Our target is a glutaredoxin-like domain from Corynebacterium, with this sequence: MRRVELMVRESCGSCARVAEQIAPVVAKHGASLSLVDVDKAADPELAMEYGDRLPVVVIDGEEFACWEVDNEDLAAELR

Our binder is a nanobody, and it starts out like this: QVQLQESGGGLVQPGGSLRLSCAASGTTVRYSFMGWYRQAPGKERELVASIFLSSTTRYAESVEGRFTISRDNVKNTLYLQMNSLKPEDTAMYYCRDRLSDSWGQGTQVTVSS

Here is the predicted structure of the unmutated complex.
Amino acid sequence: MRRVELMVRESCGSCARVAEQIAPVVAKHGASLSLVDVDKAADPELAMEYGDRLPVVVIDGEEFACWEVDNEDLAAELR
Amino acid sequence: QVQLQESGGGLVQPGGSLRLSCAASGTTVRYSFMGWYRQAPGKERELVASIFLSSTTRYAESVEGRFTISRDNVKNTLYLQMNSLKPEDTAMYYCRDRLSDSWGQGTQVTVSS
């Protein structure tokens, strides 16, 4: 099962919108989707790595997209 | 597997209050994108309130100032505090995990004199 993580923070104006946008695609392809709050995650380096490019889609630990996500591209990746 | 169970609905007079609960399993309410929806007879299901992460909340205009969404991370439970209830709030209320698109079975709220 593919693991999709969306790197987010509270102050990110587009993060909720992107989460809502990708959730149906992730669910349709049997992948899991979780949110990772870069400011509250156990790994304190996440905010440094991702904080200027939120939201960031990470699939099985590898960055797939930042800021915006094309649902067709995401669906193709999860096939 | 995400499972959601609503409770706390009932019959209440106009101006009254209710608190709805949504017990969750298979997801952690602390790190989720969850919401309350309602459906009145003959109408489409509509978003009432949502919470993103810990404190980013959004409300339908018709309930803003009267309803408050919150969560209890220890009990893994989402809440909707409904104050100043009006007859037009009468509906079946549903909890939803927006990440997994999972729904509870609903709890009926009826506001009538």

Let's look at the site. The target offers a hydrophobic patch, where Val8 and Leu35 on its strands meet Cys15 and Ala16 on a helix. Around it lie the target's charged Glu10, Glu20 and Lys40. All three nanobody loops, CDR1, CDR2 and CDR3, reach this surface. I number residues sequentially along each chain, not by an antibody scheme.

Every structure and binding outcome I describe is computed, not measured. Each round mutates the best design so far, which I'll call the template.

## Round 1: S100A

We begin in CDR3, where Ser100 has no lasting contact with the target. Under S100A, predicted affinity moves upward, and this becomes our template. Ala100 makes no steady contact either, but its neighbour Leu99 now reaches target Ala19 and Ala23, so the mutation may help by settling the loop.

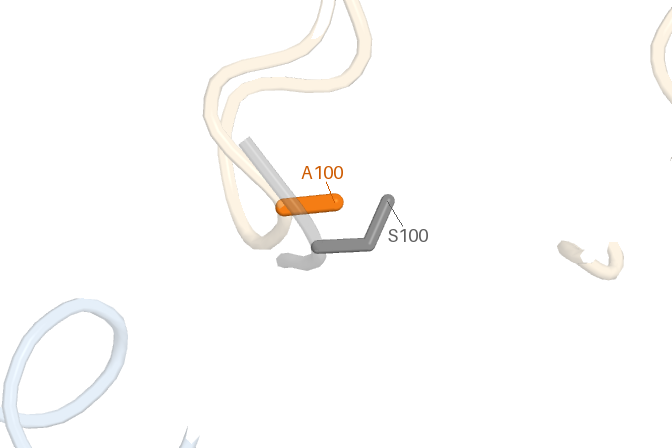
Here is S100A, old side chain gray and new one orange; target residues would be blue, but none is near enough to draw. Only one of the repeated predictions is pictured each time, with dashes for its possible hydrogen bonds; only those that persist from model to model count as bonds in the text.

## Round 2: L99V

Next door, Leu99 rests on target Ala19, Ala23 and Leu35. For the L99V variant, we'd expect weaker binding than the template's, so leucine stays. Valine touches target Leu33 and Leu35 but misses both alanines, and binder Phe33 loses target Glu20. In this setting, the shorter side chain seems unable to span strand and helix.

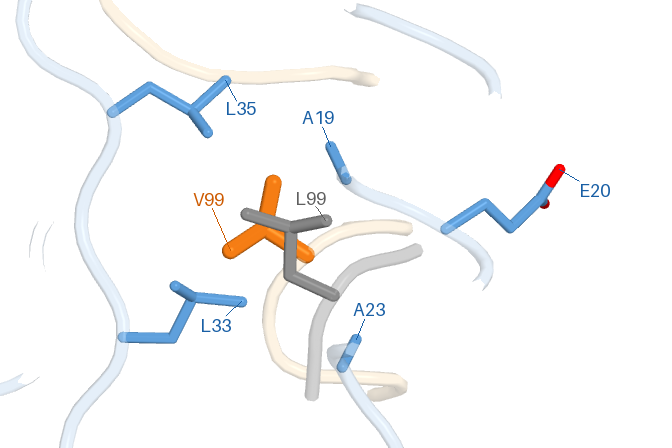
L99V is shown with target Ala19, Ala23, Leu33 and Leu35.

## Round 3: S54E and T56R

Over in CDR2, Ser54 and Thr56 both hydrogen-bond to target Glu10, and Ser54 also to target Lys40. The sequence containing S54E and T56R is predicted to bind about as tightly as before, so the template stands.

Glu54 keeps only the backbone bond to Glu10, while Arg56 bonds to the backbone of target Glu10 and Cys12. Binder Leu99 slips off the two alanines. Gains and losses may cancel.

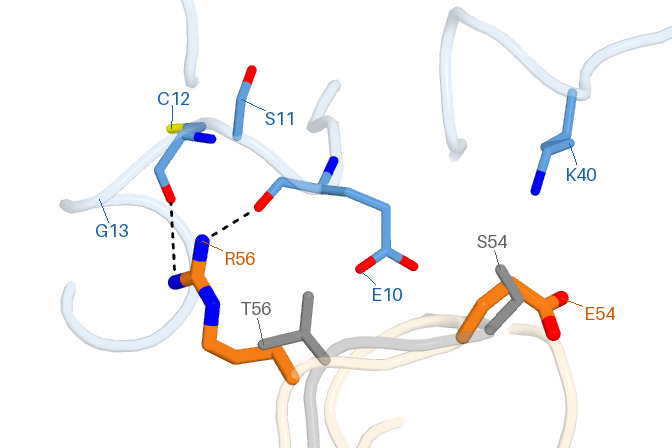
S54E and T56R appear with target Glu10, Cys12 and Lys40.

## Round 4: F52I, L53V and S54Y

Now three CDR2 mutations together. Phe52 covers the hydrophobic patch, Leu53 lies against target Val8, Arg9, Glu10, Leu35 and Asp37, and Ser54 bonds to target Glu10 and Lys40. In this model, the trio appears to leave the binder far worse at binding, and we discard it. No reliable arrangement emerges. Smaller side chains may underfill the patch, but we can't single out one mutation.

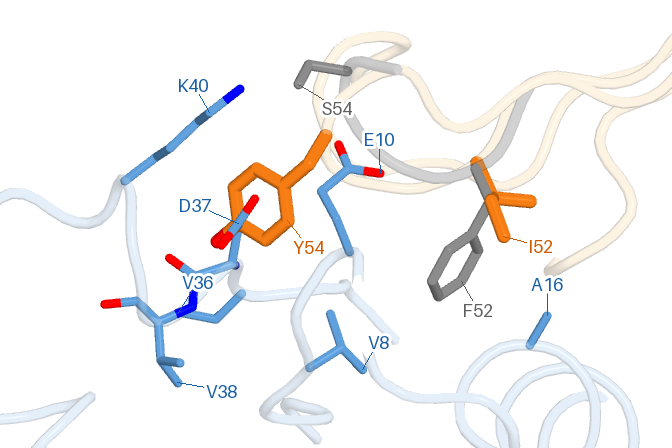
F52I and S54Y are laid onto the template's pose, near target Val8, Glu10, Ala16 and Lys40.

## Round 5: Y31L, F52K and L99V

Here every loop changes. Tyr31 in CDR1 grazes target Leu35, which binder Phe52 and Leu99 also touch. With these mutations, predicted binding appears greatly diminished, and the template stays. The nanobody can't be placed with confidence. Burying lysine's charge in the hydrophobic patch is a plausible cost, though it isn't tested alone.

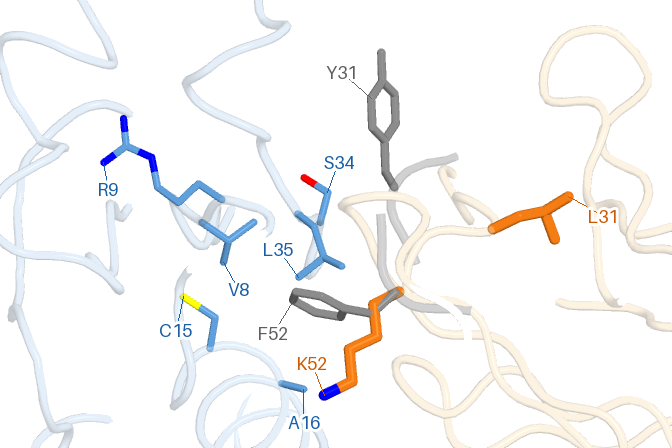
F52K and Y31L are overlaid on the template's pose, with target Val8, Cys15, Ala16 and Leu35.

## Round 6: T56R

Thr56 holds target Glu10 through both backbone and side chain. Put T56R alone on the binder, and computed affinity falls far below the template's, so we drop it. There is no trustworthy structure to explain this. But remember that the same arginine is tolerated alongside S54E in round 3, so perhaps it needs a nearby negative charge.

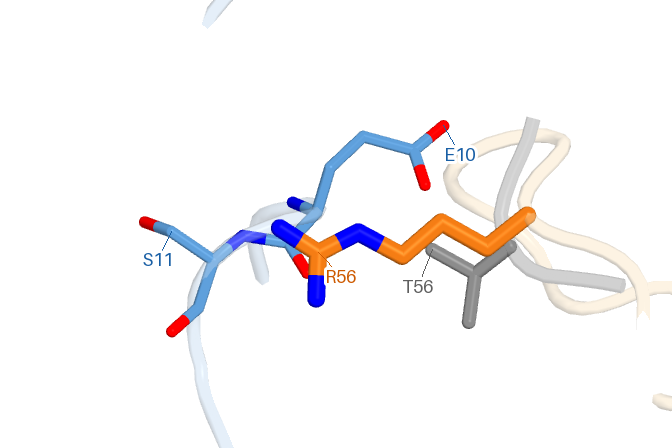
T56R is placed on the template's pose beside target Glu10 and Ser11.

## Round 7: Y31S and T56Q

This pair replaces Tyr31, which skims target Leu35, and Thr56, a partner of target Glu10. Under Y31S and T56Q, predicted affinity drops sharply, and neither is kept. The binding geometry is uncertain. A disturbed hold on Glu10 could be responsible, but so could the CDR1 mutation.

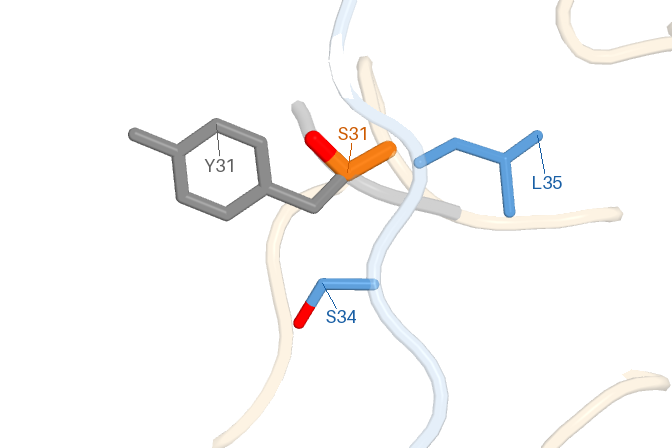
Y31S is drawn with target Ser34 and Leu35.

## Round 8: Y31S and F33N

Within CDR1, Tyr31 brushes target Leu35, while Phe33 leans on target Ala16 and Glu20. For the Y31S and F33N variant, we'd expect much weaker binding, so the template holds. No convincing complex forms in the prediction. Trading two aromatic rings for small polar groups may cost packing, either against the target or within the nanobody.

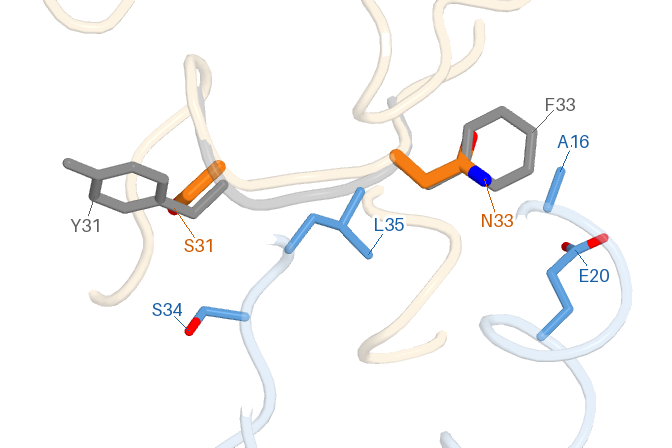
F33N and Y31S are superimposed on the template's pose, with target Ala16, Glu20 and Leu35.

## Round 9: S54E and L99V

Recall that Ser54 bonds to target Glu10 and Lys40, and Leu99 spans target Ala19, Ala23 and Leu35. The sequence containing S54E and L99V is predicted to bind more loosely, and we set it aside.

Glu54 keeps the backbone bond to Glu10 and forms a salt bridge with Lys40. Val99 again touches only target Leu33 and Leu35. The bridge apparently doesn't make up for the shorter side chain.

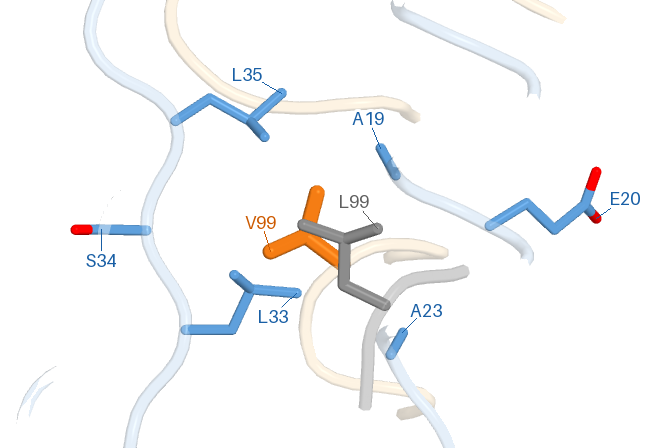
L99V appears among target Ala19, Ala23, Leu33 and Leu35.

## Round 10: S54E and R98I

We change the same Ser54, now together with Arg98 in CDR3, which makes a salt bridge to target Glu20. In this model, S54E and R98I appear to leave the binder better at binding, and both enter the template.

Glu54 pairs with target Lys40, and Ile98 lies against Glu20 with no charge pairing. Binder Phe33 shifts from Glu20 toward target Ala19, while Leu99 loses the target's two alanines. Exposed salt bridges often contribute little, which may make Arg98 dispensable, but the credit belongs to the pair.

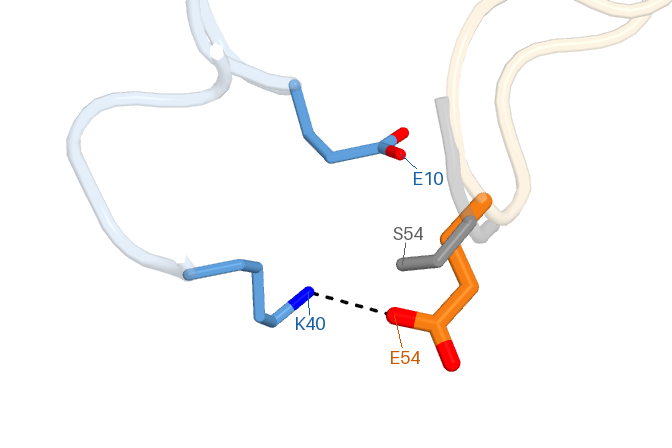
S54E is shown with target Glu10 and Lys40.

## Round 11: Y31K

Back to Tyr31 and its glancing contact with target Leu35. In the presence of Y31K, predicted binding appears enhanced, and we carry it forward. Lys31 has no persistent partner on the target, though binder Asp101 now meets target Pro24. A positive charge might suit this acidic target from a distance, but the contacts don't really explain the gain.

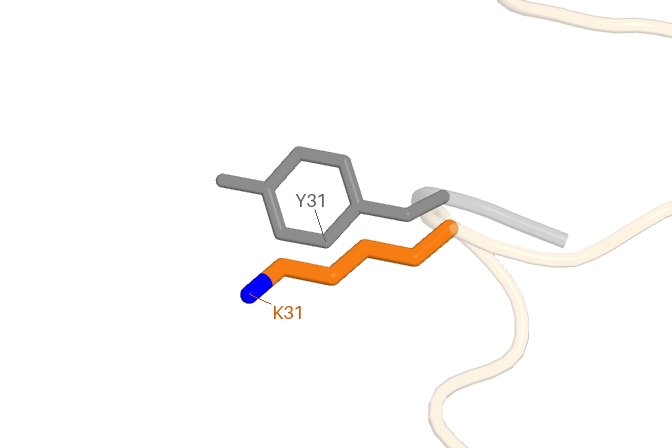
Y31K is shown with no target residue close enough to draw.

## Round 12: S32T

Its CDR1 neighbour Ser32 has no regular contact with the target. Put S32T on the binder, and computed affinity roughly matches the template's, so serine stays. Threonine doesn't engage the target either, and its extra methyl group presumably has little to do.

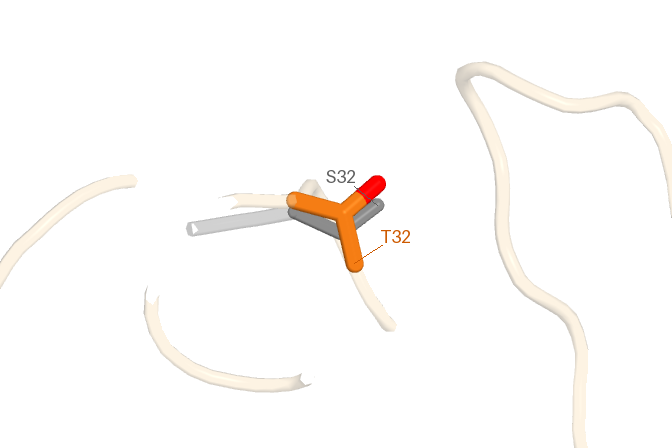
S32T is shown with no target residue in drawing range.

## Round 13: F52W, L53K and L99W

Phe52 and Leu53 sit around target Val8 and Leu35, and Leu99 now rests on target Leu33 and Leu35. Under these three mutations, predicted affinity moves steeply downward, and we keep none. We get no dependable placement. Two tryptophans may crowd the surface, and lysine may replace leucine's packing poorly, but we can't separate those effects.

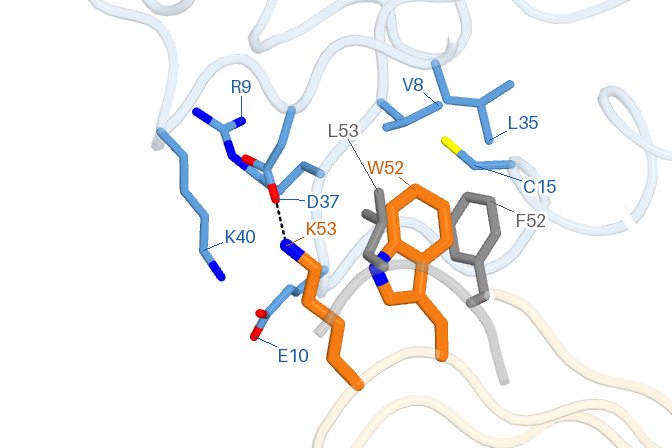
F52W and L53K appear with target Val8, Glu10, Cys15, Leu35 and Asp37.

## Round 14: S55K

Ser55 in CDR2 bonds to target Glu10 through both backbone and hydroxyl. The sequence containing S55K is predicted to bind with much the same tightness, and the template is unchanged. Lysine keeps just the backbone bond. Perhaps that is the one that matters, or the added charge offsets the lost hydroxyl.

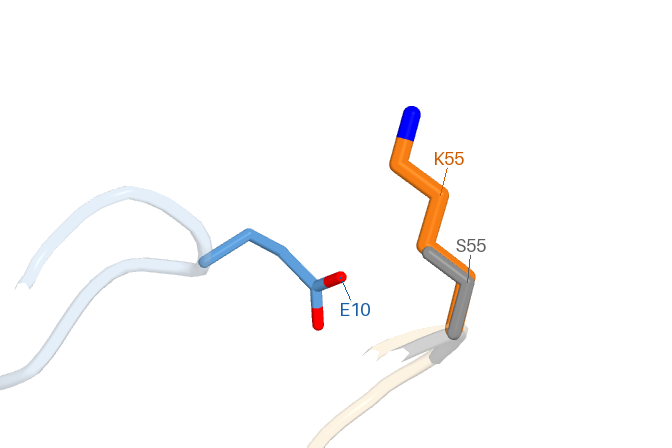
S55K is drawn beside target Glu10.

## Round 15: L99M

We return to Leu99, on target Leu33 and Leu35. For the L99M variant, we'd expect weaker binding than the template's, so we pass it over. Methionine keeps both contacts and adds target Ala19, but binder Asp101 loses target Pro24. So reach alone seems insufficient, and a flexible side chain may hold CDR3 less steadily.

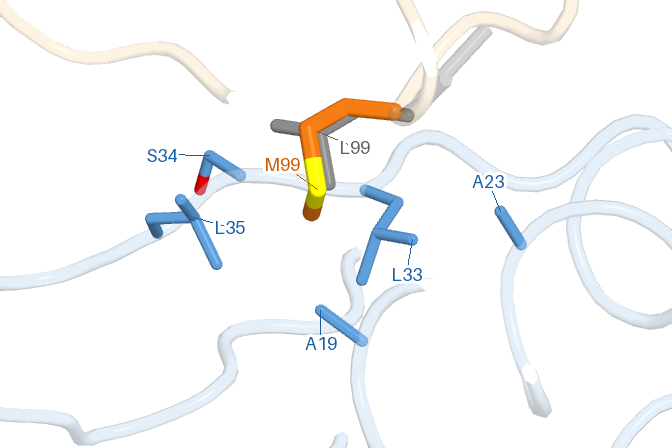
L99M is shown with target Ala19, Ala23, Leu33 and Leu35.

## Round 16: F52Y and L99D

Phe52 contacts target Val8, Cys15, Ala16 and Leu35, and Leu99 contacts target Leu33 and Leu35. With F52Y and L99D, modelled binding appears severely diminished, and the template stays. The nanobody's position is left unresolved. A hydroxyl and a carboxylate would both be costly to bury on this surface, and either could be the cause.

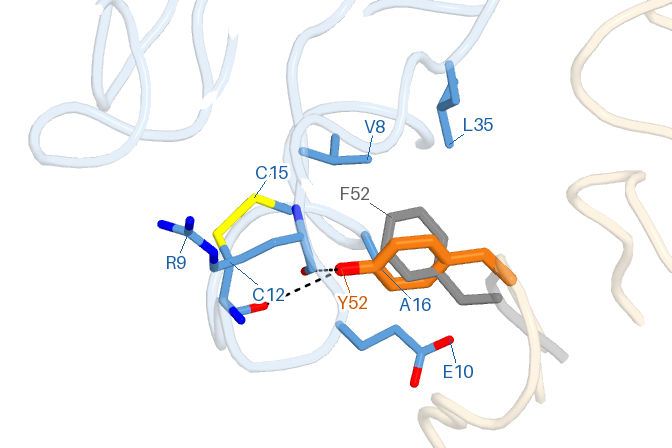
F52Y appears with target Val8, Cys15, Ala16 and Leu35.

## Round 17: F33Y, T56R and L99V

In this template, Phe33 touches target Ala16, Ala19 and Glu20, Thr56 bonds to target Glu10, and Leu99 lies on target Leu33 and Leu35. In this model, F33Y, T56R and L99V appear to leave the binder better at binding, and we keep all three.

Tyr33 touches only Ala16, and Val99 holds both leucines. Arg56 lies along Glu10, keeps its own backbone bond to it, and bonds to the backbone of target Glu10 and Cys12. Elsewhere, binder Arg96 gains a salt bridge to Glu20, while binder Leu53 loses target Val8 and Arg9.

Notice that T56R and L99V each lower predicted binding alone, on an earlier template. Now Glu54 may support the arginine, and position 99 has no helix contacts left to lose. Those are inferences, since none of the three is isolated here.

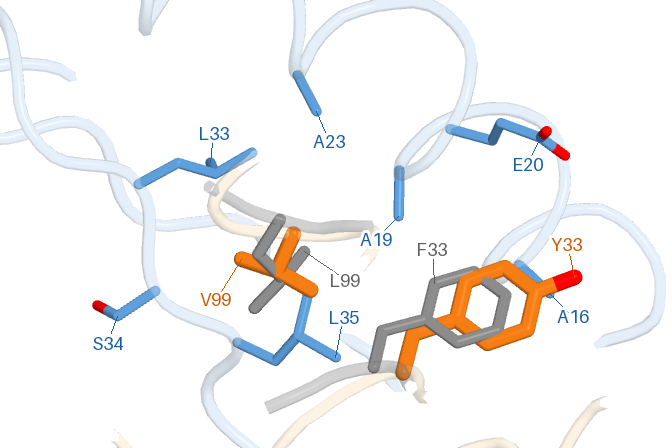
L99V and F33Y are shown with target Ala16, Ala19, Glu20, Leu33 and Leu35.

## What this target wants

That gives us the best design overall, predicted to bind far better than the start, with a confidently modelled interface. It carries Y31K, F33Y, S54E, T56R, R98I, L99V and S100A, and it reads: QVQLQESGGGLVQPGGSLRLSCAASGTTVRKSYMGWYRQAPGKERELVASIFLESRTRYAESVEGRFTISRDNVKNTLYLQMNSLKPEDTAMYYCRDIVADSWGQGTQVTVSS

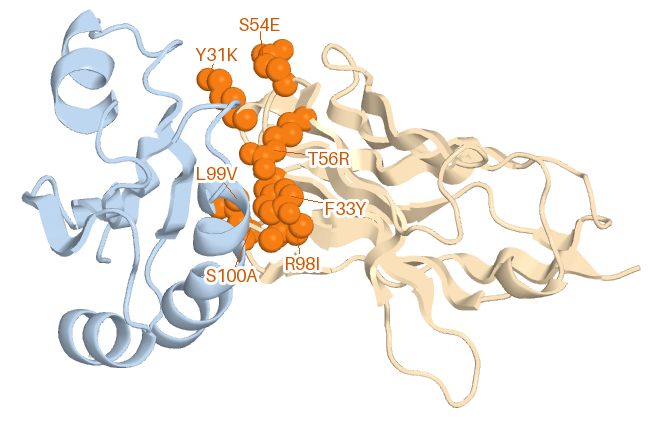
The whole complex has the target in pale blue and the binder in pale orange, with side chains that differ from the start as orange spheres.

So what do the predictions favor? First, hydrophobic cover around target Leu35, from binder Phe52, Leu53 and a branched aliphatic residue at 99, leucine or valine depending on its surroundings. Every variant replacing Phe52 fares far worse, though always with other mutations present.

Second, they favor a CDR2 whose backbone at 55 and 56 hydrogen-bonds to target Glu10. Position 55 accepts serine or lysine. Position 56 takes threonine, or arginine in the designs that also have Glu54.

Third, along the target's helix, they favor an aromatic ring at binder position 33 against target Ala16. In the best design, binder Ile98 and Arg96 supply packing and a salt bridge at target Glu20, and binder Asp101 rests on target Ala23 and Pro24. Binder Lys31 and Ala100 improve predicted binding with no steady contact of their own.

The predictions argue against methionine at 99, against stripping both aromatic rings from CDR1, and against combinations that put charged or oversized side chains onto the hydrophobic patch.